# Reading the interface between a minibinder and a YwqK antitoxin

The starting design is a 64-residue minibinder set against a YwqK family antitoxin from a Saprospiraceae bacterium, possibly one domain of that protein.

Target sequence: MTFHSKYSTPIYLAIICLSCLFFCKNNPKEELKYYGTGAISKRTQLINNKKEGEMIDYYADGKIRSVRLFENDFQTGKSTFYYPQGSVEEVQYFEKDKQNGGDTSFYENGKIKLIVEYKDGLKNGYVRKFDSTGTQYFFAKYDMENLVEVNGMTLQK

Starting binder: MEYEIEIYKVKDKPDTKLVVVKDDDGDLVLVLYINSDGEVEVLGNAEFDDEEELEYFIEIVKEL

The predicted pose of the binder on its target:
Amino acid sequence: MTFHSKYSTPIYLAIICLSCLFFCKNNPKEELKYYGTGAISKRTQLINNKKEGEMIDYYADGKIRSVRLFENDFQTGKSTFYYPQGSVEEVQYFEKDKQNGGDTSFYENGKIKLIVEYKDGLKNGYVRKFDSTGTQYFFAKYDMENLVEVNGMTLQK
Amino acid sequence: MEYEIEIYKVKDKPDTKLVVVKDDDGDLVLVLYINSDGEVEVLGNAEFDDEEELEYFIEIVKEL
């Protein structure tokens, strides 16, 4: 045991040291913010003092309110928002701080409430509204923030 | 809260118009269709905080 422990121990320490050097060089950390009660209100992942990875907001009771993703301080990828009871409230997609893709909002019962399509931070494509039973009752179409259609009627301005 | 009002004509439907009310975020909070007889139809849900504000906007639209 002692011989195998002695031989294996230096290898594990070297691996641990390399991991430590990696973290020190990149300067990874978490930034925490709090409610007046002492509960965490926000947790942000940072590398070299820039947002890199998840930023999580919390309700006062500790449940997750939102999860956003960052790369080099730019919001990117999927952002998810939750109702206080824990179901998904909204899902957004970003590319370099601009919405790009769908923005879907939900009722507390999990059914879709609203879909908005974005390209480069601008409404582009359809906006669709649904009632809480899942029936679409409204749609509009945008061409780069220009409203061009409502409920199948082509608009002229 | 401030609202923006836009007025559109509808292709191939003369003497009609569509009135769009947007909030500060650019979201459609009220959409009204005015047919050729001047009748007003509310399209989509109206998302006003105050019923008096909704009635005020409808009254303004009737005079457009």

Structures and outcomes alike are computed rather than measured, with each effect drawn from a comparison of predicted interfaces. Below, residues numbered above 100 belong to the target, and the rest to the binder.

The binder's first strand and the following loop run alongside the end of the target chain, where Lys9 and Lys11 form backbone hydrogen bonds with Gln156 and Thr154. Tyr8, Val10, Leu18, Val20 and Tyr33 cover a hydrophobic patch made of target Leu147, Val150, Met153 and Leu155. Leu28 and Val31 rest against target Phe138, and Asp27 forms a salt bridge with Lys123.

Each variant is built from and compared with the template, meaning the best design so far.

## Glu6→Leu and Lys11→Leu

Is this variant predicted to strengthen or weaken binding?

Prediction: Weaken it. In the template, Glu6 grazes target Lys157, while Lys11 lies against Thr154 and Gln156. The variant cannot be placed reliably on the target, and neither lost charge can be blamed alone.

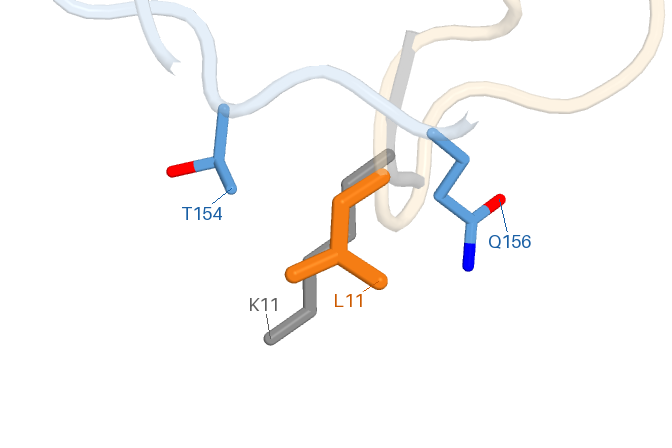
Lys11→Leu beside Thr154 and Gln156, with the old side chain gray, the new one orange and target residues blue. Here and below, any dashes link polar atoms that lie close in one sampled model; the discussion ignores those that don't recur across predictions.

## Leu18→Tyr

True or false: relative to the template, Leu18→Tyr would favor binding.

Prediction: False; it would strongly disfavor binding. Leu18, on the second strand, meets target Val150 and Leu155. Tyrosine yields no dependable complex, perhaps because its large ring crowds this patch.

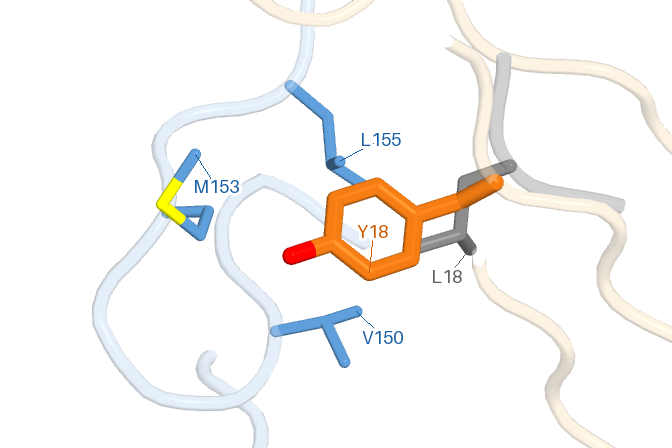
Leu18→Tyr with target Val150, Met153 and Leu155.

## Leu18→Val

Is binding enhanced by the Leu18→Val variant?

Prediction: Yes, enhanced, and this becomes the template. Valine keeps the contact with target Leu155 but gives up Val150, so contacts alone do not explain the gain. Its compact, branched side chain may suit the strand better.

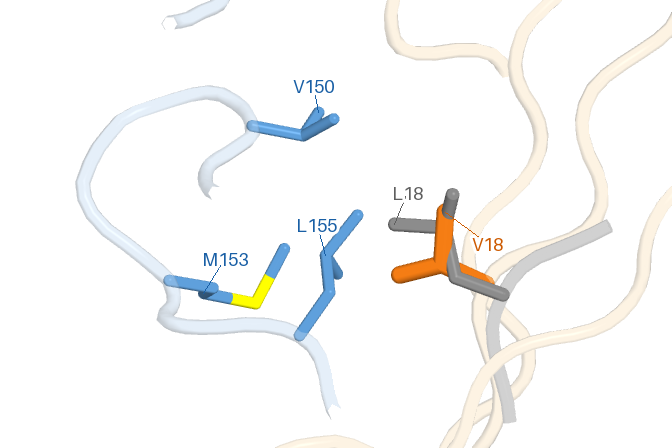
Leu18→Val with target Val150, Met153 and Leu155.

## Val20→Thr and Leu43→Pro

Should this variant bind worse than the template?

Prediction: Yes, worse. The more polar Thr20 only brushes target Leu147, and Pro43, on the fourth strand, loses leucine's contact with Phe138. Binder Tyr33 gains a hydrogen bond to Asn151, apparently too little to offset the lost packing.

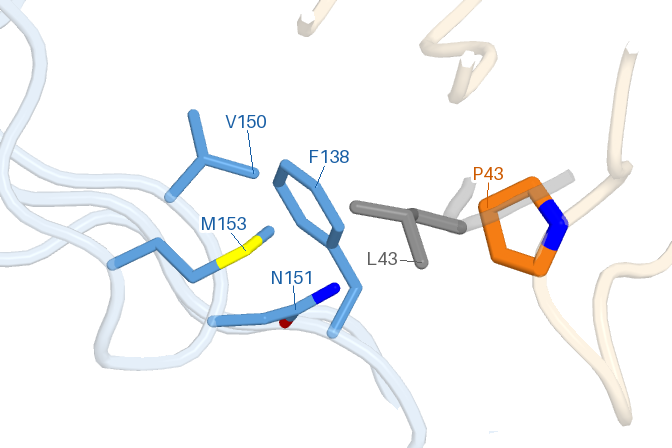
Leu43→Pro with target Phe138, Val150, Asn151 and Met153.

## Lys11→Phe, Lys13→Asn and Val18→Leu

Are these changes predicted to strengthen or weaken binding?

Prediction: Weaken it greatly. Template Lys11 bonds to target Thr154, Lys13 skims Met153 and Val18 meets Leu155; the variant has no convincing placement. Restoring Leu18 undoes the earlier gain, though both loop changes may add to the cost.

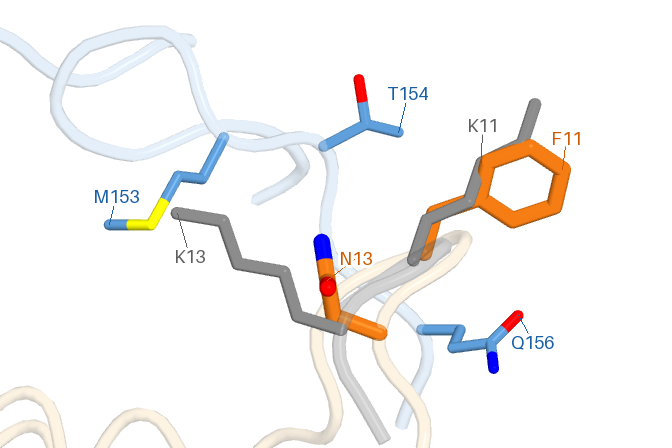
Lys11→Phe and Lys13→Asn with target Met153, Thr154 and Gln156.

## Lys9→Ala and Leu43→Gln

True or false: this pair would favor binding.

Prediction: False; it would strongly disfavor binding, and no reliable complex emerges. Alanine could in principle keep Lys9's backbone bond to target Gln156, so placing polar glutamine against Phe138 is a plausible cause, though not an isolated one.

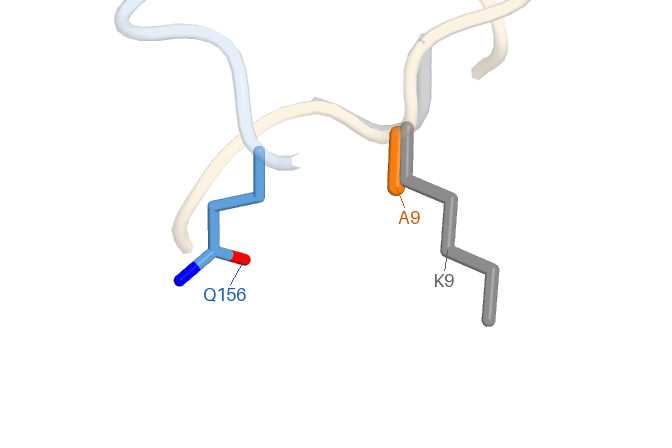
Lys9→Ala with target Gln156.

## Lys11→Arg and Leu28→Ala

Is binding enhanced by this variant?

Prediction: No, greatly diminished, with the binder's position left uncertain. Arginine preserves the charge beside target Thr154 and Gln156, whereas alanine removes most of a loop side chain that covers Phe138. That loss may matter more.

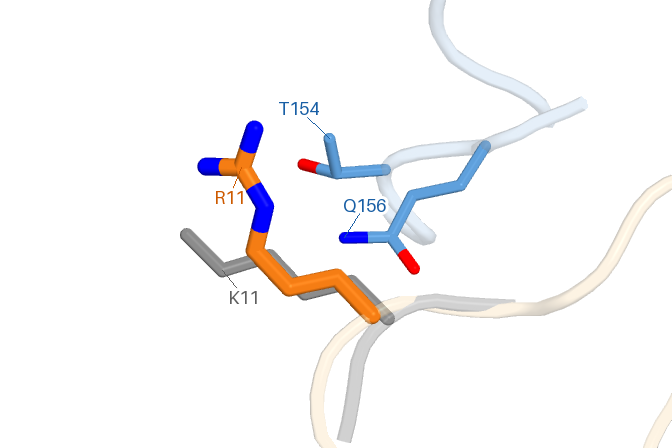
Lys11→Arg with target Thr154 and Gln156.

## Lys11→Pro

Should the Lys11→Pro variant bind worse than the template?

Prediction: Yes, far worse, and it finds no dependable fit. Lys11 pairs with target Thr154 through the backbone. Proline lacks an amide hydrogen and restricts the chain's shape, which probably disrupts that pairing.

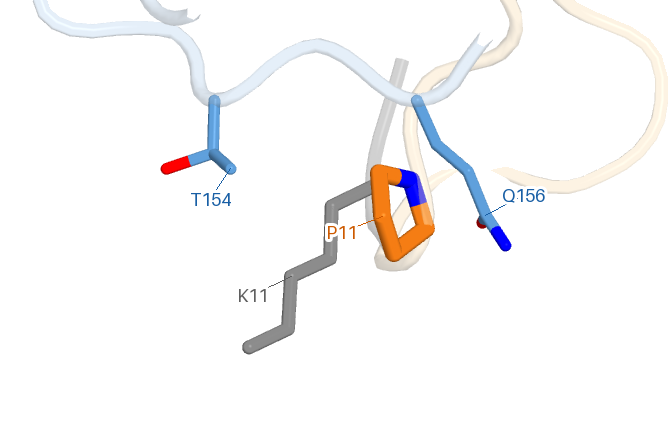
Lys11→Pro with target Thr154 and Gln156.

## Lys9→Ala, Val20→Gln and Asp27→Ile

Is this variant predicted to strengthen or weaken binding?

Prediction: Weaken it greatly, leaving no trustworthy arrangement. Isoleucine cannot reproduce Asp27's salt bridge with target Lys123, glutamine brings a polar group to Leu147, and alanine shortens the residue paired with Gln156. Any of these could contribute.

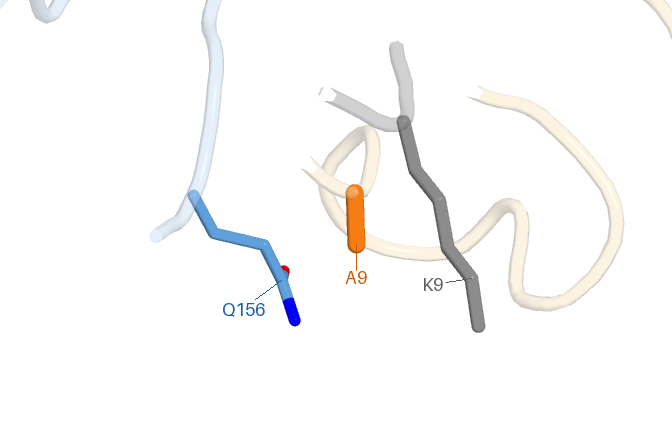
Lys9→Ala beside target Gln156.

## Tyr8→Val and Leu43→Met

True or false: these changes would favor binding.

Prediction: False; they would strongly disfavor it, and the new contacts are uncertain. Tyr8 spans target Leu147, Leu155 and Lys157, a reach valine probably cannot match. Flexible methionine may also fit Phe138 less well than leucine does.

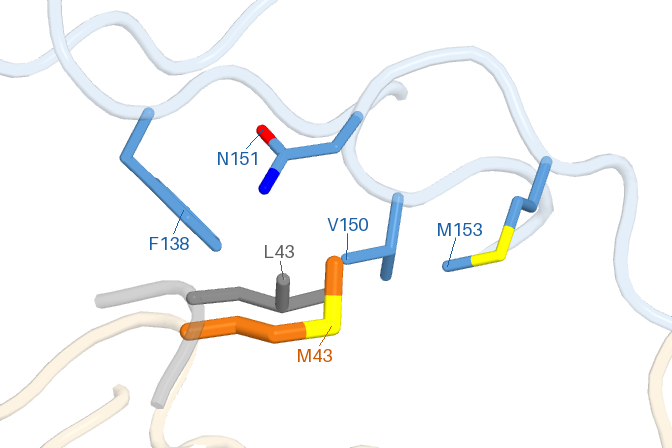
Leu43→Met with target Phe138, Val150, Asn151 and Met153.

## Glu4→Lys, Lys11→Val and Leu43→Pro

Is binding enhanced by this combination?

Prediction: No, diminished. Position 4 makes no lasting contact either way, and Val11 retains lysine's contacts. Pro43 leaves target Phe138 and merely grazes Asn151. Although Leu28 gains Leu147 and Tyr33 bonds to Asn151, a proline within a strand may cost more than these provide.

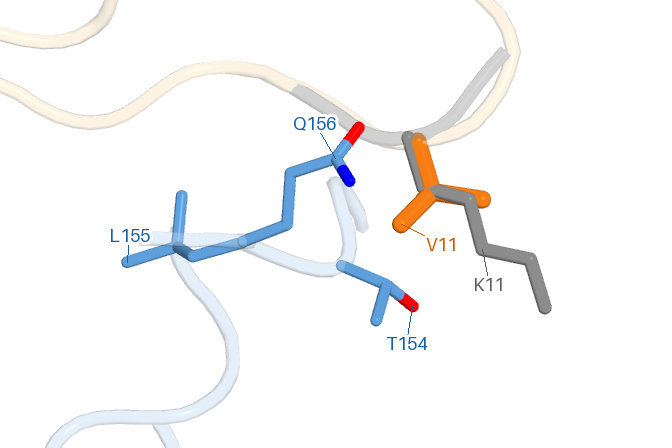
Lys11→Val with target Thr154, Leu155 and Gln156.

## Ile7→Val, Lys11→Val and Ala46→Asp

Should this variant bind worse than the template?

Prediction: No, it should bind better, and all three changes enter the template. Where Ala46 has no stable partner, Asp46 forms a salt bridge with target Lys129 and a hydrogen bond to Tyr137. Position 7 stays out of the interface, Val11 keeps the existing contacts, and Leu28 gains Leu147. Aspartate's polar pairing is a likely contributor, but it is not tested alone.

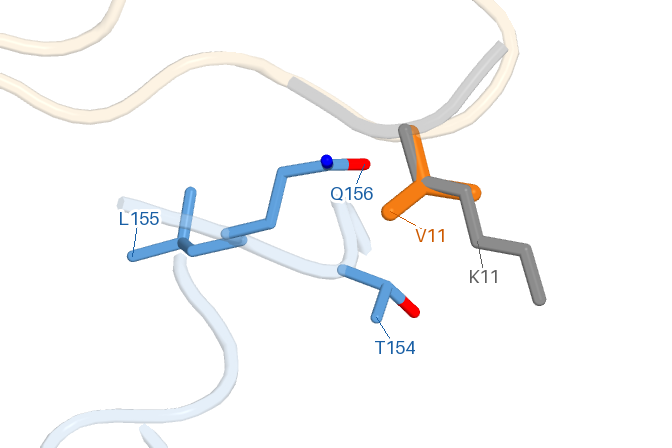
Lys11→Val beside target Thr154, Leu155 and Gln156.

## Tyr33→Phe

Is Tyr33→Phe predicted to strengthen or weaken binding?

Prediction: Neither; binding stays about the same, and the template keeps tyrosine. Both rings reach from the third strand to target Met153, suggesting that the hydroxyl adds little.

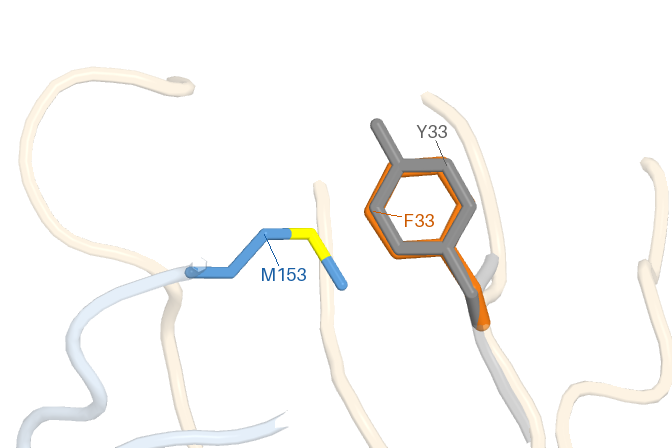
Tyr33→Phe with target Met153.

## Tyr8→Asp, Val10→Phe and Val18→Ile

True or false: this variant would favor binding.

Prediction: False; it would strongly disfavor binding, with no credible placement. Aspartate puts a charge where tyrosine covers target Leu147 and Leu155. The larger residues at 10 and 18 may also crowd Met153 and Leu155.

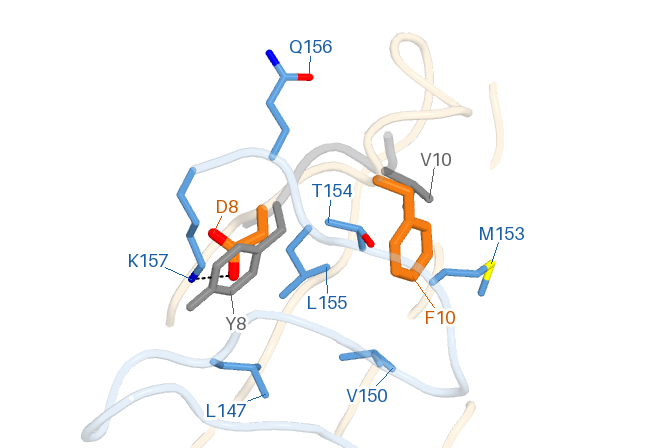
Val10→Phe and Tyr8→Asp with target residues including Leu147, Met153, Leu155 and Lys157.

## Leu28→Glu, Val31→Arg and Asp46→Tyr

Is binding enhanced by these changes?

Prediction: No, greatly diminished, and the complex is poorly defined. Two hydrophobic neighbors of target Phe138 become charged, and tyrosine cannot sustain the salt bridge with Lys129. Both effects look unfavorable, but their shares are unknown.

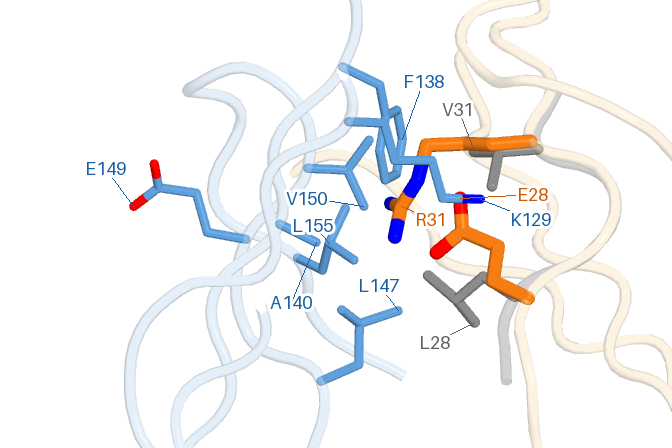
Leu28→Glu and Val31→Arg, laid onto the template's pose, with target residues including Lys129, Phe138 and Leu147.

## Asp50→Ser

Should the Asp50→Ser variant bind worse than the template?

Prediction: No, about the same, so the template stands. Neither residue at this loop position consistently touches the target, which probably explains the indifference.

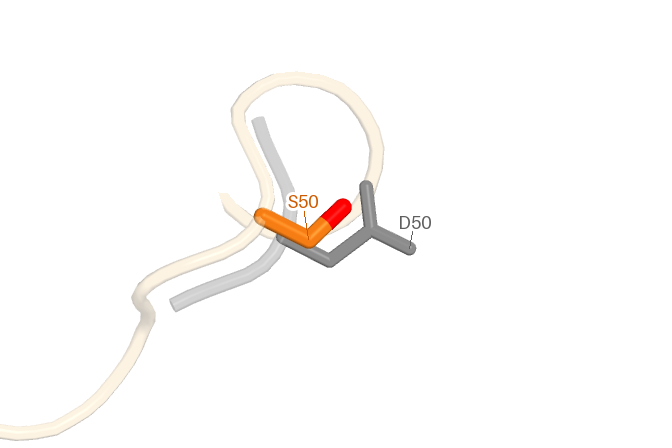
Asp50→Ser, with no target residue near enough to draw.

## Glu2→Asn and Gly44→Leu

Is this variant predicted to strengthen or weaken binding?

Prediction: Strengthen it, and both changes are kept. Gly44, on the fourth strand, scarcely reaches target Tyr137, whereas leucine nestles against Lys129, Tyr137 and Phe138. Binder Val18 also picks up Val150. Position 2 has no lasting contact before or after, so leucine's added packing is the likelier cause, though the changes are not separated.

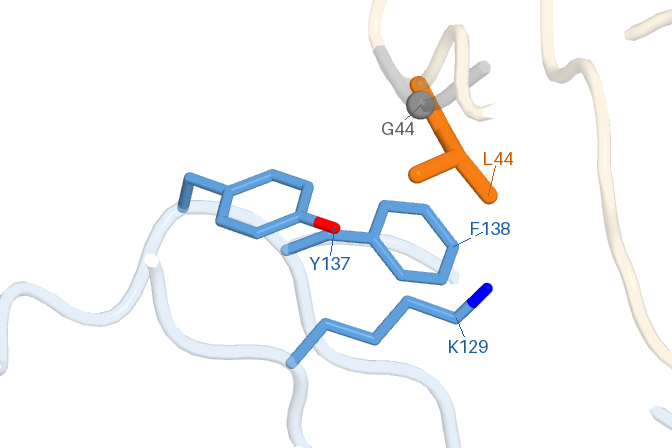
Gly44→Leu with target Lys129, Tyr137 and Phe138.

## What this target wants from a binder

The best design carries Glu2→Asn, Ile7→Val, Lys11→Val, Leu18→Val, Gly44→Leu and Ala46→Asp. It is predicted to bind far better than the start, through a confidently modelled interface.

Final binder: MNYEIEVYKVVDKPDTKVVVVKDDDGDLVLVLYINSDGEVEVLLNDEFDDEEELEYFIEIVKEL

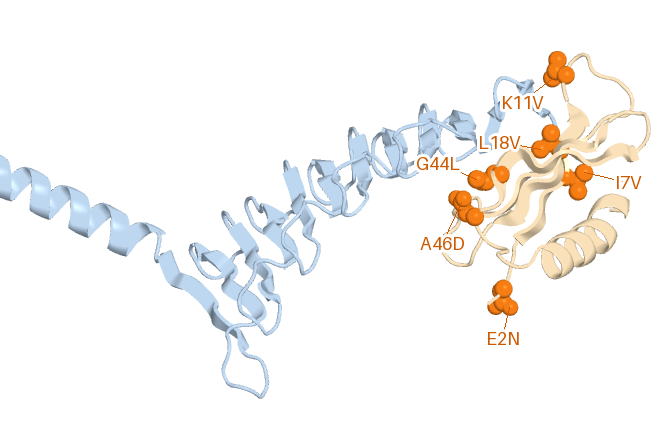
The final complex, with the target pale blue, the binder pale orange and side chains that differ from the start as orange spheres.

The predictions favor backbone pairing from binder positions 9 and 11 to target Gln156 and Thr154, which either lysine or valine at 11 supports. Beside it, they favor hydrophobic cover for the patch from Leu147 to Leu155: tyrosine at 8, compact valines at 10, 18 and 20, and either tyrosine or phenylalanine at 33. Around target Phe138, the favored designs have aliphatic residues at 28, 31 and 43, joined in the best by leucine at 44. Acidic side chains at 6, 27 and 46 complete the modelled interface by pairing with target Lys157, Lys123 and Lys129.

The clearest things to avoid are proline at 11 and tyrosine at 18. Variants with several changes also argue, less directly, against shrinking 8 or 28, replacing Leu43, removing the salt bridges, or putting polar side chains against the target's hydrophobic surface.